User: The target is the 3-hydroxylacyl-ACP dehydratase from Pseudomonadota, and the binder is a 65-residue minibinder. Every structure here, and every shift in binding, up or down, is a computed prediction that no experiment has confirmed.

Target sequence: MSGAAQPPAAGVGHDTRPGTARGRDWIAARIPHQGDMCLLEQVHDWDDTRIRCSAHSHRNPANPLRSGGRLGVMAGIEYAAQAIAVHGALLAGADAPPAPGFLGSARGVECHVARLDDLDTELVIEAERLSGDARTLLYAFSLTAGGRLLLGGRASVVLGATPAANASS

Starting binder sequence: MNPEEALELLKELLEKIEPLVKPGGSFDIDIVKDGPYILFDVKNRKDPSEYKEVYVPLRKIFFRR

Folding the sequences together gives this model.
């Protein structure tokens, strides 16, 4: 697959990668979230340990994480989890089927605002892998808008893959 | 756990912890599966008197389709 044998092609320069072409439709096909639950809009850049995404869905009144008409800042944990899932899909190769995953924990989560839905600028979601094995990944994450930090912390994501002997080796 | 189950868990967690969340807050969230239940253990790191344990029956979480 493409992840195992990446040639030094168009990806050497930032402007030649189709990273901006990885929009919402591409993301929705690679993660198990559909419709308004696909929270991310675009993958901007990524490498073996990190990913940067953007989103506009905090402004969407139909966002399924809204409660009482508001999108609380802690919903940002799901934005991070989706970015982490997208990162996993990119590392496995563009043709790999979506890998299931879910939040196992969120640690040191620091809130700097109360809600996301009143922010005029796009959300930027950054995630960096700190550790991981075949079943569990640990990432540091942050959400910003207009350069201001909104939420940060560490998230563990449990991969719903088969824990068979090959998966554990 | 499938994506619909994960979404319902997340919605339940976010709804239940919303009253605790304010700017400047710092939280640890642990998710523990215990038989027919999912336990969310949410702790406010800056005010130990503010914490919440949320138990969600596993079958309730799967009710969507």
């Amino acid at each position: 697959m493409s992840g195992a044998a990446q040639p030094p092609a168009a990806g050497v320069g930032h402007d030649t990668r189709p990273g901006t072409a990885r929009g919402r439709d591409w993301i929705a096909a690679r993660i198990p979230h559909q419709g308004d639950m696909c929270l991310l809009e675009q993958v901007h850049d990524w490498d073996d340990t990190r990913i940067r995404c953007s989103a506009h869905s905090h402004r969407n009144p139909a966002n399924p994480l809204r409660s009482g008409g508001r999108l609380g800042v802690m919903a940002g944990i799901e934005y991070a989890a989706q970015a982490i899932a997208v990162h996993g899909a990119l590392l496995a190769g563009a043709d790999a089927p979506p890998a299931p995953g879910f939040l196992g924990s969120a640690r040191g989560v620091e809130c700097h605002v109360a809600r996301l839905d009143d922010l005029d600028t796009e959300l930027v979601i950054e995630a960096e892998r700190l550790s991981g094995d075949a079943r569990t990944l640990l990432y540091a994450f942050s959400l910003t808008a207009g350069g201001r930090l909104l939420l940060g912390g560490r998230a563990s994501v449990v991969l719903g893959a088969t824990p068979a002997a090959n998966a554990s080796s | 756990m499938n994506p619909e189950e994960a979404l319902e868990l997340l919605k339940e967690l976010l709804e239940k912890i919303e009253p605790l969340v304010k700017p400047g807050g710092s939280f640890d969230i642990d998710i523990v599966k215990d038989g027919p239940y999912i336990l969310f253990d949410v702790k406010n790191r800056k005010d130990p008197s503010e914490y919440k344990e949320v138990y969600v029956p596993l079958r309730k979480i799967f009710f969507r389709r």

The first trial is Gly24Tyr/Asp30Trp, both in the binder's first strand. Gly24 pairs backbone to backbone with the target's Cys111, and Asp30 forms a salt bridge with the target's Arg107. If this variant were made, would it lose grip on the target?

Expert: Yes, its grip is predicted to loosen, so the starting design stays the best design so far. Tyr24 keeps the backbone hydrogen bond and adds contact with the target's His112. Trp30 loses the salt bridge and only grazes Gly104, Ser105 and Arg107. Binder residues Pro23 and Phe27 also lose contacts with the target's Val113, Met74 and Cys111. A likely reason is that Trp30 gives up a charge pairing without gaining firm contact in return, though the two mutations are not separated.

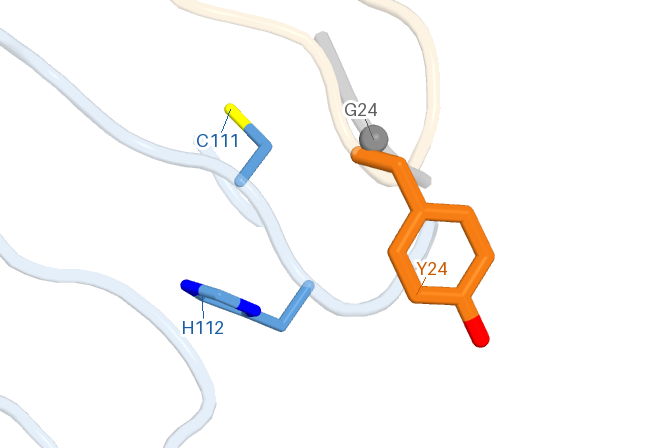
Close-up of Gly24Tyr beside the target's Cys111 and His112, with the old side chain gray, the new one orange and the target's residues blue. These views use one predicted model apiece and draw its polar contacts as dashes; the discussion ignores those that don't recur across predictions.

User: Next I'm planning to introduce Lys11Glu/Phe27Asp/Lys46Glu. Lys11, on the helix, lightly touches the target's Pro64 and Leu65. Phe27, mid-strand, rests on Met74 and Cys111 while its backbone bonds with Gly108 and Val109. Lys46, in a loop, brushes Glu110. What happens to binding?

Expert: Binding is predicted to decrease, and by a large margin, so none of the three is carried forward. The model finds no placement it trusts, so there are no new contacts to read. One plausible factor is Phe27Asp, which puts a negative charge where an aromatic ring sat against greasy Met74. Lys46Glu also sets a negative charge near the target's Glu110, and the trial cannot divide the blame.

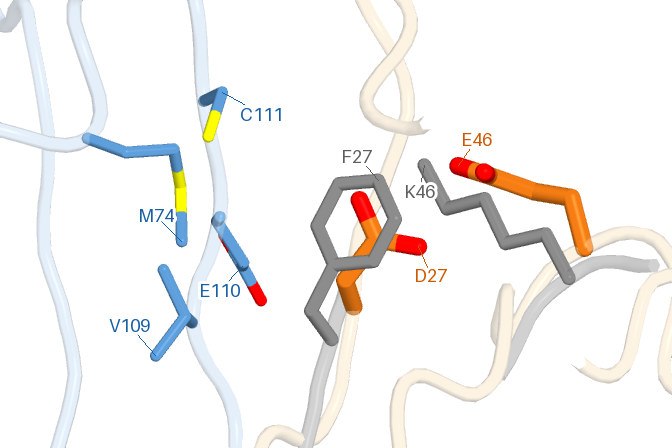
Close-up of Phe27Asp and Lys46Glu near the target's Met74, Val109, Glu110 and Cys111.

User: Now Ile17Tyr/Glu18Tyr/Ile31Leu. On the helix, Ile17 sits against the target's Met74 and Glu18 has a salt bridge with Arg70. On the strand, Ile31 touches Leu103 and Gly104 and shares a backbone hydrogen bond with Gly104. Is this set deleterious to binding of the target?

Expert: Yes, deleterious, and strongly so by prediction. The best design so far is unchanged. Again the model offers no reliable pose, so the new side chains' contacts are unknown. Tyr17 is larger and more polar than the isoleucine that met Met74, which may make it a poor fit there, but three mutations arrived together and none can be singled out.

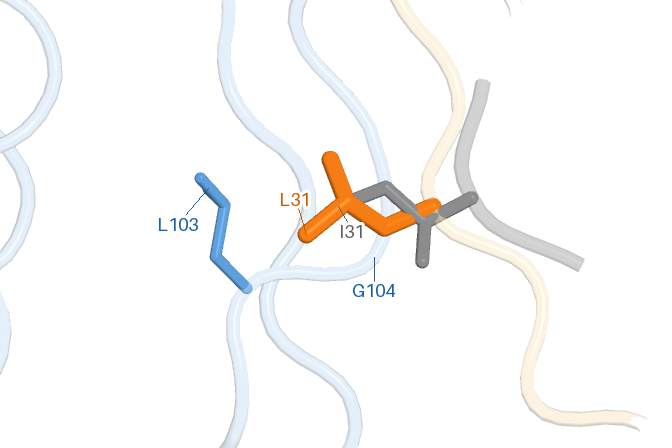
Close-up of Ile31Leu beside the target's Leu103 and Gly104.

User: Take a single mutation, Ile29Leu. Ile29 is in the middle of the first strand, where its backbone hydrogen-bonds with the backbone of the target's Ala106. In which direction does the mutation push binding?

Expert: Nowhere; predicted binding stays put, and Ile29 is retained. Leu29 keeps the same backbone hydrogen bond with Ala106. The two side chains are equally greasy and have the same number of atoms, and the recorded bond comes from the backbone, so a neutral result is unsurprising.

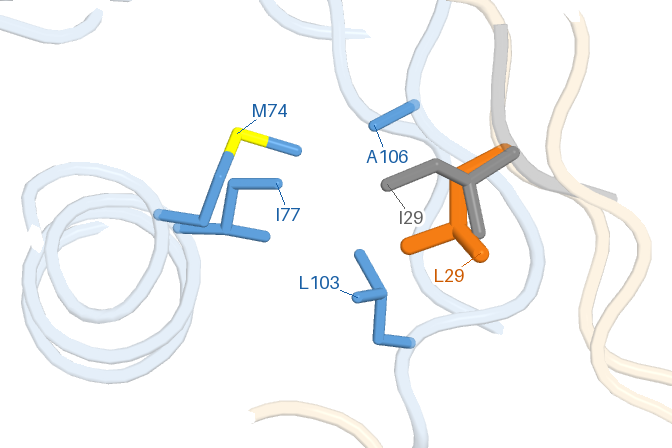
Close-up of Ile29Leu among the target's Met74, Ile77, Leu103 and Ala106.

User: I'm deciding whether to order the Met1Tyr/Leu10Arg/Ile31His variant. Met1, at the start of the chain, touches the target's Phe102. Leu10, on the helix, lies against Leu65 and Glu78. Ile31 has its contacts with Leu103 and Gly104. Does it bind better or worse than the best design so far?

Expert: Worse; predicted binding drops, and the three mutations are set aside. The binder shifts on the target. Arg10 gains a salt bridge with Glu78 and a hydrogen bond to His33, but no longer rests on Leu65. His31 keeps the backbone bond with Gly104 and meets Ser168 instead of Leu103, while Tyr1 finds no lasting contact. The likely lesson is that new polar contacts do not make up for lost greasy ones, although the shares of the three mutations are unknown.

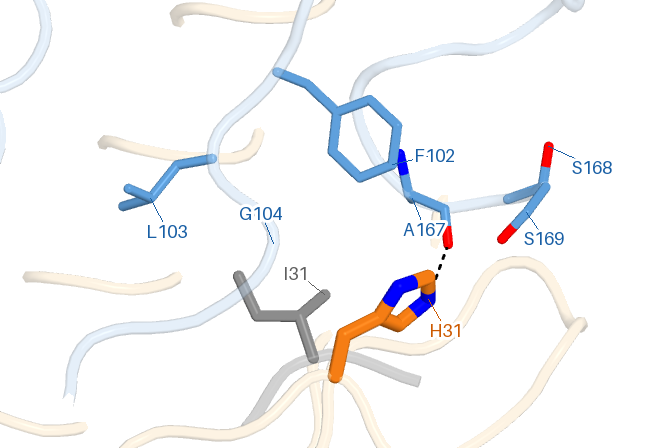
Close-up of Ile31His near the target's Phe102, Leu103, Gly104, Ala167, Ser168 and Ser169.

User: Glu18Asp comes alone. Glu18, on the helix, still holds its salt bridge with the target's Arg70. If this variant were made, would it lose grip on the target?

Expert: No, its grip is predicted to stay about the same, so Glu18 remains in the best design so far. Asp18 is shorter but carries the same negative charge, and it keeps the salt bridge with Arg70. Phe27 loses its contact with Met74, with no visible cost. Preserving the charge pairing probably explains the small effect.

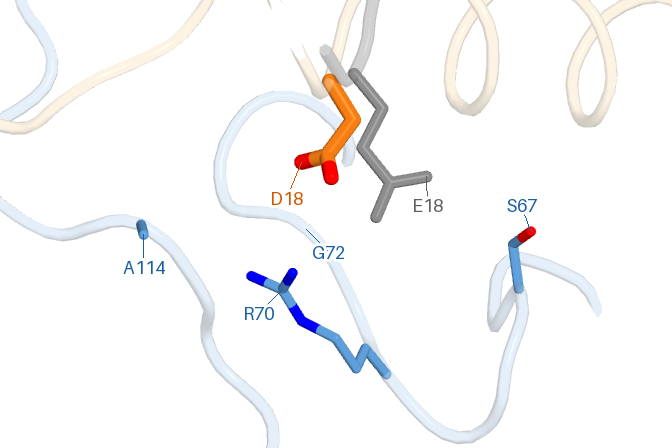
Close-up of Glu18Asp beside the target's Ser67, Arg70, Gly72 and Ala114.

User: I'm planning to introduce Met1Thr/Leu14Ile/Asp28Tyr. Met1 touches the target's Phe102. Leu14, on the helix, lies against Leu65, Met74 and Ala75. Asp28, on the strand, has a salt bridge with Arg107, and its side chain hydrogen-bonds to the backbone of Gly108. What happens to binding?

Expert: Binding is predicted to decrease, and the three original residues stay. The model settles on no dependable pose, so the new contacts cannot be described. Asp28Tyr is a reasonable suspect because it removes a negative charge from beside the target's positively charged Arg107. That remains an inference, since Met1 and Leu14 changed as well.

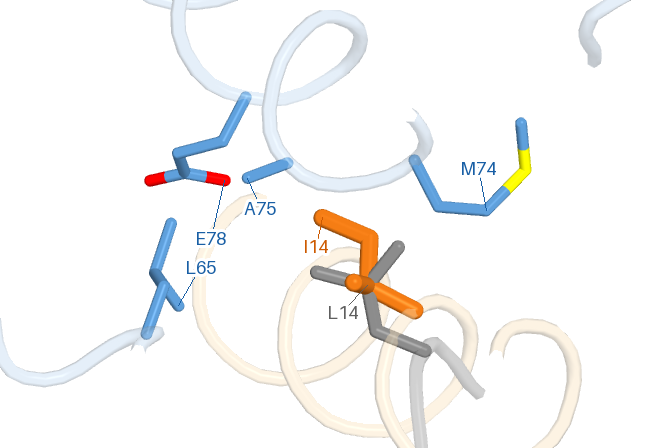
Close-up of Leu14Ile against the target's Leu65, Met74, Ala75 and Glu78.

User: The next trial is Glu18Asn/Phe62Arg. Glu18 has the salt bridge with Arg70. Phe62, in a loop near the binder's far end, has no lasting contact with the target. Is this pair deleterious to binding?

Expert: No; it is predicted to be advantageous. Both mutations are carried forward, and this variant becomes the best design so far. Asn18 gives up the salt bridge and lightly meets the target's Ser67, Gly72 and Met74. Arg62 still makes no lasting contact. The Arg70 salt bridge therefore looks dispensable, and a small uncharged polar group may suit this spot, but the contacts do not fully explain the gain, and Phe62Arg could contribute indirectly.

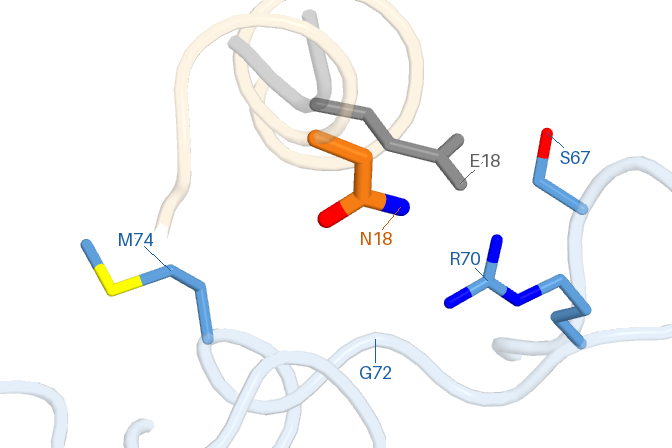
Close-up of Glu18Asn beside the target's Ser67, Arg70, Gly72 and Met74.

User: On that new background, consider Pro23His/Asp28Trp/Lys33Ile. Pro23, in the loop before the strand, touches the target's Val113. Asp28 lies against Arg107 and hydrogen-bonds to the backbone of Gly108. Lys33, at the strand's end, has no steady contact. In which direction does this set push binding?

Expert: Downward, by prediction, so all three are dropped. The pose shifts. Trp28 touches Gly108 but leaves Arg107, His23 loses Val113, and Ile33 only skims Leu103, Gly104, Asn166 and Ala167. Gly24 also loses its backbone bond with Cys111, while Asn18 gains contacts with Gly72 and Met74. As with Asp28Tyr, losing the negative charge near Arg107 is a likely contributor, though not an isolated one.

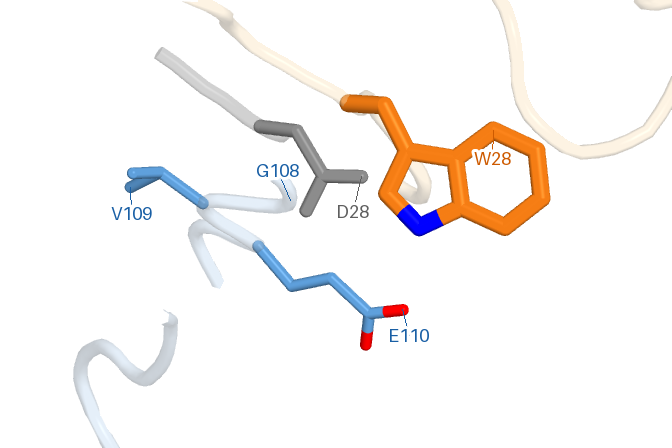
Close-up of Asp28Trp near the target's Gly108, Val109 and Glu110, with the old binder laid onto the new pose.

User: I'm deciding whether to order Leu7Gln/Lys22Met/Lys33Gln. Leu7, early in the helix, rests on the target's Met37. Lys22, in the loop, brushes Cys111, and Lys33 has no steady contact. Does it bind better or worse than the best design so far?

Expert: Worse; predicted binding drops, and the best design so far is unchanged. Gln7 still reaches Met37 and adds His33, Met22 brushes Cys111 much as lysine did, and Gln33 remains without steady contact. Phe27 loses Met74. More contact at position 7 evidently does not guarantee a gain. Perhaps a polar amide is a poorer partner than leucine for greasy Met37, but the trial does not prove it.

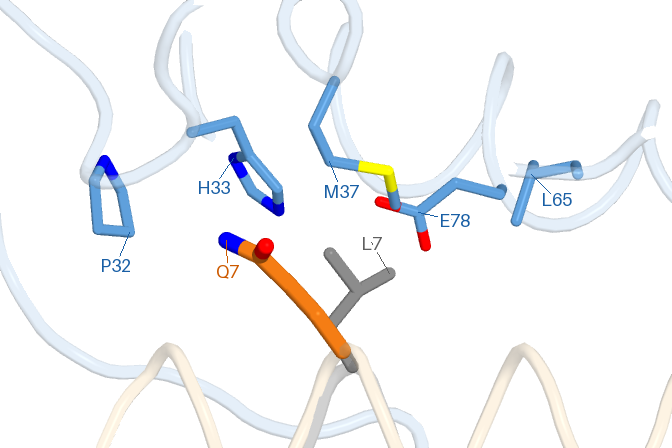
Close-up of Leu7Gln among the target's Pro32, His33, Met37, Leu65 and Glu78.

User: Now Ala6Arg/Asp30Phe/Phe40Leu. Ala6, on the helix, and Phe40, on the second strand, have no steady contact with the target. Asp30 has its salt bridge with Arg107. If this variant were made, would it lose grip?

Expert: No, its grip is predicted to tighten. All three mutations are carried forward in a new best design so far. Arg6 forms a salt bridge with the target's Glu78 and lies against Phe102. Phe30 replaces the salt bridge with contact against Ser105 and Arg107, and Leu40 stays out of contact. Asn18 now hydrogen-bonds to the backbone of Met74, though Pro3, Phe27 and Ile31 each lose a contact. Arg6's pairing with an opposite charge is a plausible help. Phe30 also makes the firm contact that Trp30 lacked, but the credit stays shared.

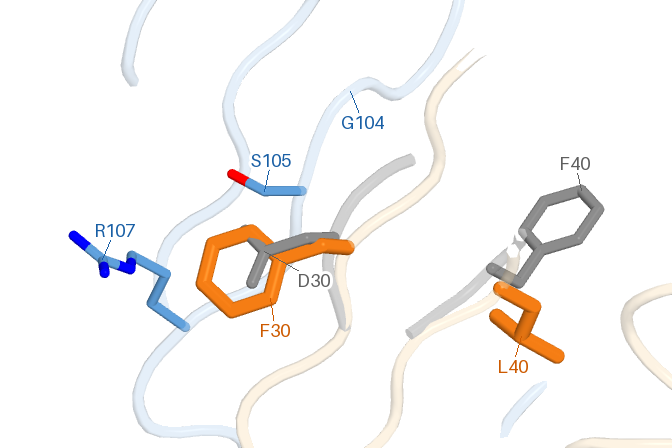
Close-up of Asp30Phe and Phe40Leu near the target's Gly104, Ser105 and Arg107.

User: I'm planning to introduce Leu14Phe/Lys33Leu. Leu14 still lies against Leu65, Met74 and Ala75. In this background the backbone of Lys33 hydrogen-bonds with the target's Ala164 and Asn166. What happens to binding?

Expert: Binding is predicted to decrease, so Leu14 and Lys33 stay. Phe14 keeps its neighbours and adds Glu78, while Leu33 reaches Phe102 but loses both backbone bonds. Met1, Arg6 and Asn18 also lose contacts, with Thr162, Phe102 and Gly72 respectively. The missing hydrogen bonds at position 33 may outweigh the extra greasy contact, though either mutation could be responsible.

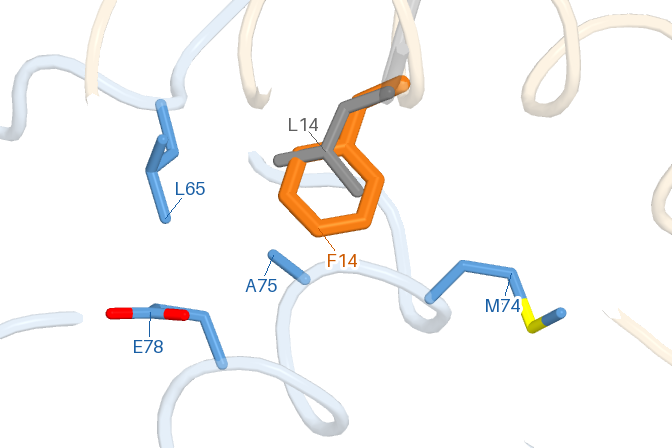
Close-up of Leu14Phe against the target's Leu65, Met74, Ala75 and Glu78.

User: Next is Arg6Leu/Asp28Leu/Phe30Glu. Arg6 pairs with Glu78 and touches Phe102. Asp28 lies against Arg107 and bonds to the backbone of Gly108. Phe30 rests on Ser105 and Arg107. Is this set deleterious to binding of the target?

Expert: Yes, deleterious by prediction, and none of it is kept. Leu6 only skims His33. Leu28 stays against Arg107 but loses the hydrogen bond, and Glu30 makes faint contact with Gly104 and Ser105, without reaching Arg107. Met1, Leu9 and Gly25 lose contacts too. Leu6 cannot pair with Glu78's charge as arginine did, which may matter, but three contact positions changed together.

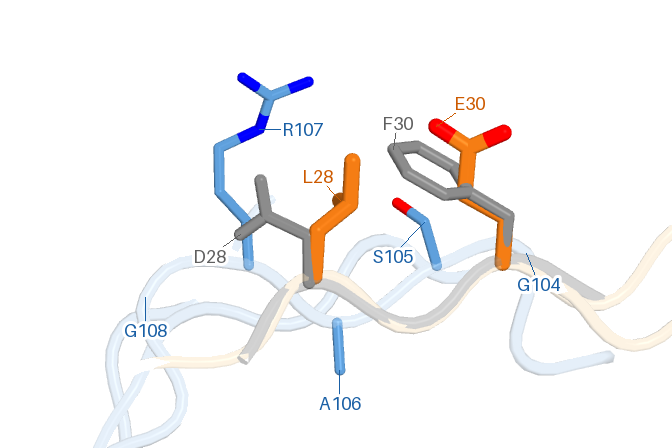
Close-up of Phe30Glu and Asp28Leu near the target's Gly104, Ser105, Ala106, Arg107 and Gly108.

User: Consider Pro3Glu/Val54Phe/Arg65Phe. Pro3, at the start of the helix, lightly touches the target's Pro32. Val54, on the third strand, and Arg65, the last residue, have no steady contact. In which direction does this set push binding?

Expert: Upward, by prediction. All three are carried forward, giving a new best design so far. Glu3 makes firmer contact with Pro32, while Phe54 and Phe65 remain without steady contact. That one modest change is too little to explain the gain, and the trial does not show which mutation matters.

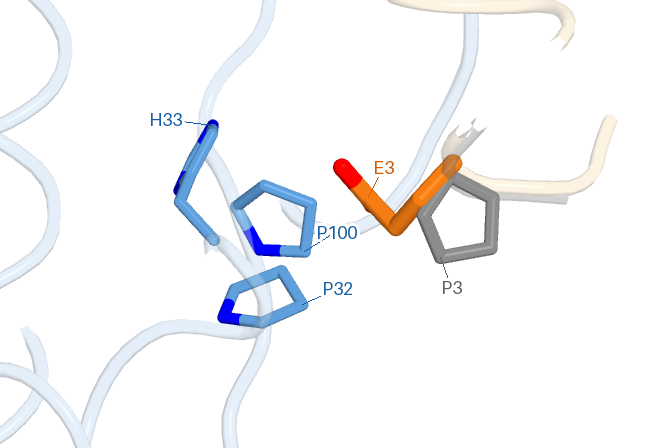
Close-up of Pro3Glu beside the target's Pro32, His33 and Pro100.

User: I'm deciding whether to order Leu13Met, a single mutation. Leu13, on the helix, lightly touches the target's Phe102. Does it bind better or worse than the best design so far?

Expert: Neither; predicted binding is about the same, and Leu13 stays. Met13 makes the same light contact with Phe102. Both side chains are greasy and similar in size, which fits a neutral result.

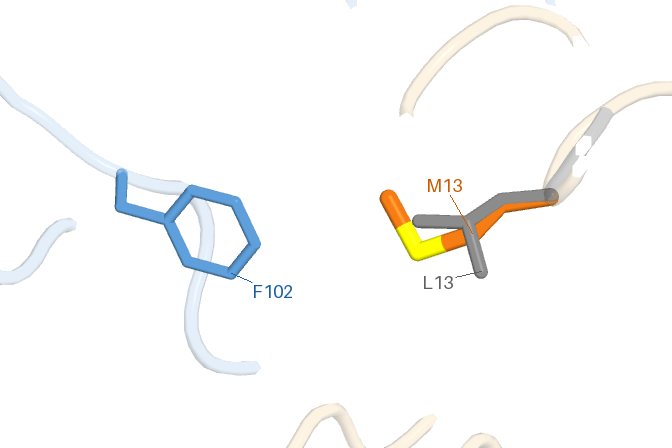
Close-up of Leu13Met beside the target's Phe102.

User: Now Leu9Phe/Leu13Val/Asp28Asn. Leu9 and Leu13, on the helix, both lightly touch Phe102. Asp28 has its contacts with Arg107 and Gly108. If this variant were made, would it lose grip on the target?

Expert: Yes, its grip is predicted to loosen, so the best design so far stands. Asn28 keeps both the contact with Arg107 and the hydrogen bond to Gly108's backbone, but not the negative charge. Phe9 and Val13 lose steady contact, Arg6 leaves Phe102, and Asn18 loses Gly72 and Met74's backbone. A new salt bridge between Arg45 and the target's Glu110 does not rescue it. Weaker greasy contact around Phe102 is a likely factor, with the lost charge at position 28 another possibility.

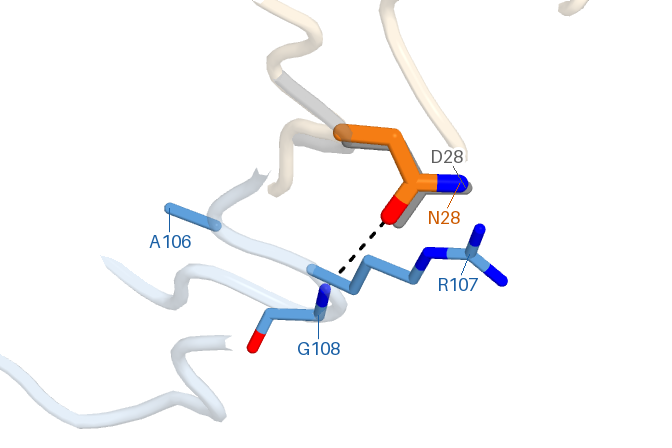
Close-up of Asp28Asn near the target's Ala106, Arg107 and Gly108.

User: I'm planning to introduce Phe27His on its own. Phe27's side chain rests on the target's Cys111, and its backbone bonds with Gly108 and Val109. What happens to binding?

Expert: Binding is predicted to increase. His27 is carried forward, and this variant becomes the best design so far. The backbone bonds remain, although the side chain no longer rests on Cys111. Elsewhere, Asn18 gains a hydrogen bond to the backbone of Val73. Histidine is aromatic but more polar than phenylalanine, which may suit this spot. The mutation stands alone, so the predicted gain belongs to it, even if the contacts only partly explain why.

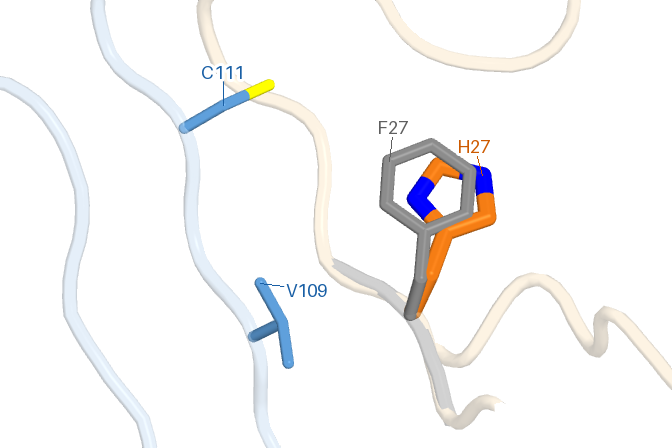
Close-up of Phe27His beside the target's Val109 and Cys111.

User: Then Leu20Thr/Val21Leu/Gly25Gln. Leu20, at the end of the helix, has no steady contact. Val21, in the loop, touches the target's Met74 and Cys111. Gly25, on the strand, pairs backbone to backbone with Cys111. Is this set deleterious to binding?

Expert: Yes, deleterious, with a large predicted loss, so all three are rejected. Leu21 keeps its predecessor's contacts, and Thr20 still has none. Gln25 loses the backbone bond and merely brushes Val109 and Glu110, while nearby Pro23 loses His112, Val113 and Ala114. Adding a side chain where glycine had none may disturb this tight stretch, although Leu20Thr could also contribute.

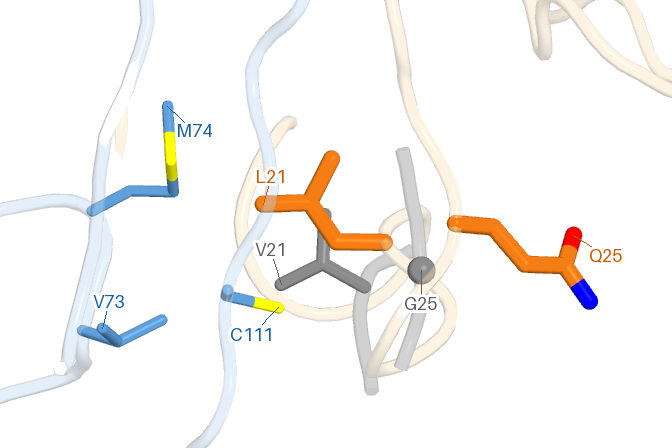
Close-up of Val21Leu and Gly25Gln near the target's Val73, Met74 and Cys111.

User: Which design is the overall best, and what does it carry?

Expert: It is the Phe27His variant, predicted to bind far better than the starting design, in a confidently modelled pose. It combines Pro3Glu, Ala6Arg, Glu18Asn, Phe27His, Asp30Phe, Phe40Leu, Val54Phe, Phe62Arg and Arg65Phe.

Final binder sequence: MNEEERLELLKELLEKINPLVKPGGSHDIFIVKDGPYILLDVKNRKDPSEYKEFYVPLRKIRFRF

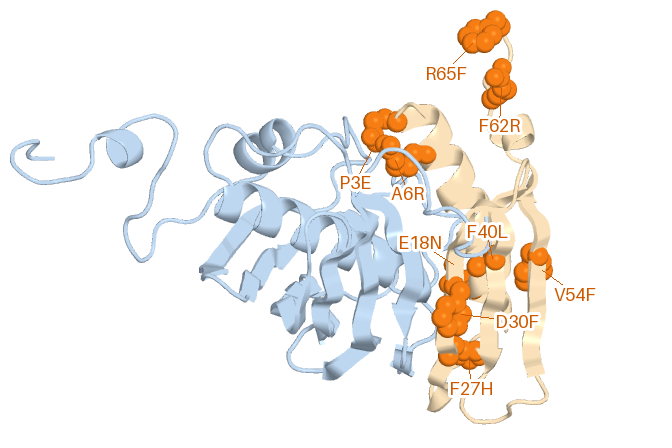
The whole final complex, with the target pale blue, the binder pale orange and the side chains that differ from the start shown as orange spheres.

User: So what does this target want from a binder?

Expert: The predictions favor two elements working together. The first is a helix with a greasy face, where Leu7, Leu10, Leu14 and Ile17 meet the target's Met37, Leu65 and Met74. Every replacement tried at these four positions came in a losing set, so keeping them is the safer choice, though none was tested alone. Near Phe102, Leu13 tolerates methionine.

The second is the strand from Gly24 to Ile31, whose backbone pairs with the target between Gly104 and Cys111. The predictions favor keeping glycine at 24 and 25. Position 29 accepts isoleucine or leucine. At 28, aspartate beside Arg107 is favored: tyrosine, tryptophan, leucine and asparagine all appeared in losing sets. Histidine at 27 has the clearest support, as a single mutation, while aspartate there belonged to a set that failed badly.

Other preferences are less certain because mutations came together. Asparagine at 18, arginine at 6 facing Glu78, and phenylalanine at 30 all arrived in winning sets. So did glutamate at 3, with little in its contacts to explain why. What the predictions advise against is placing polar or charged groups on the helix's greasy face, removing the negative charge at 28, and trusting a new contact to repay the loss of an established one.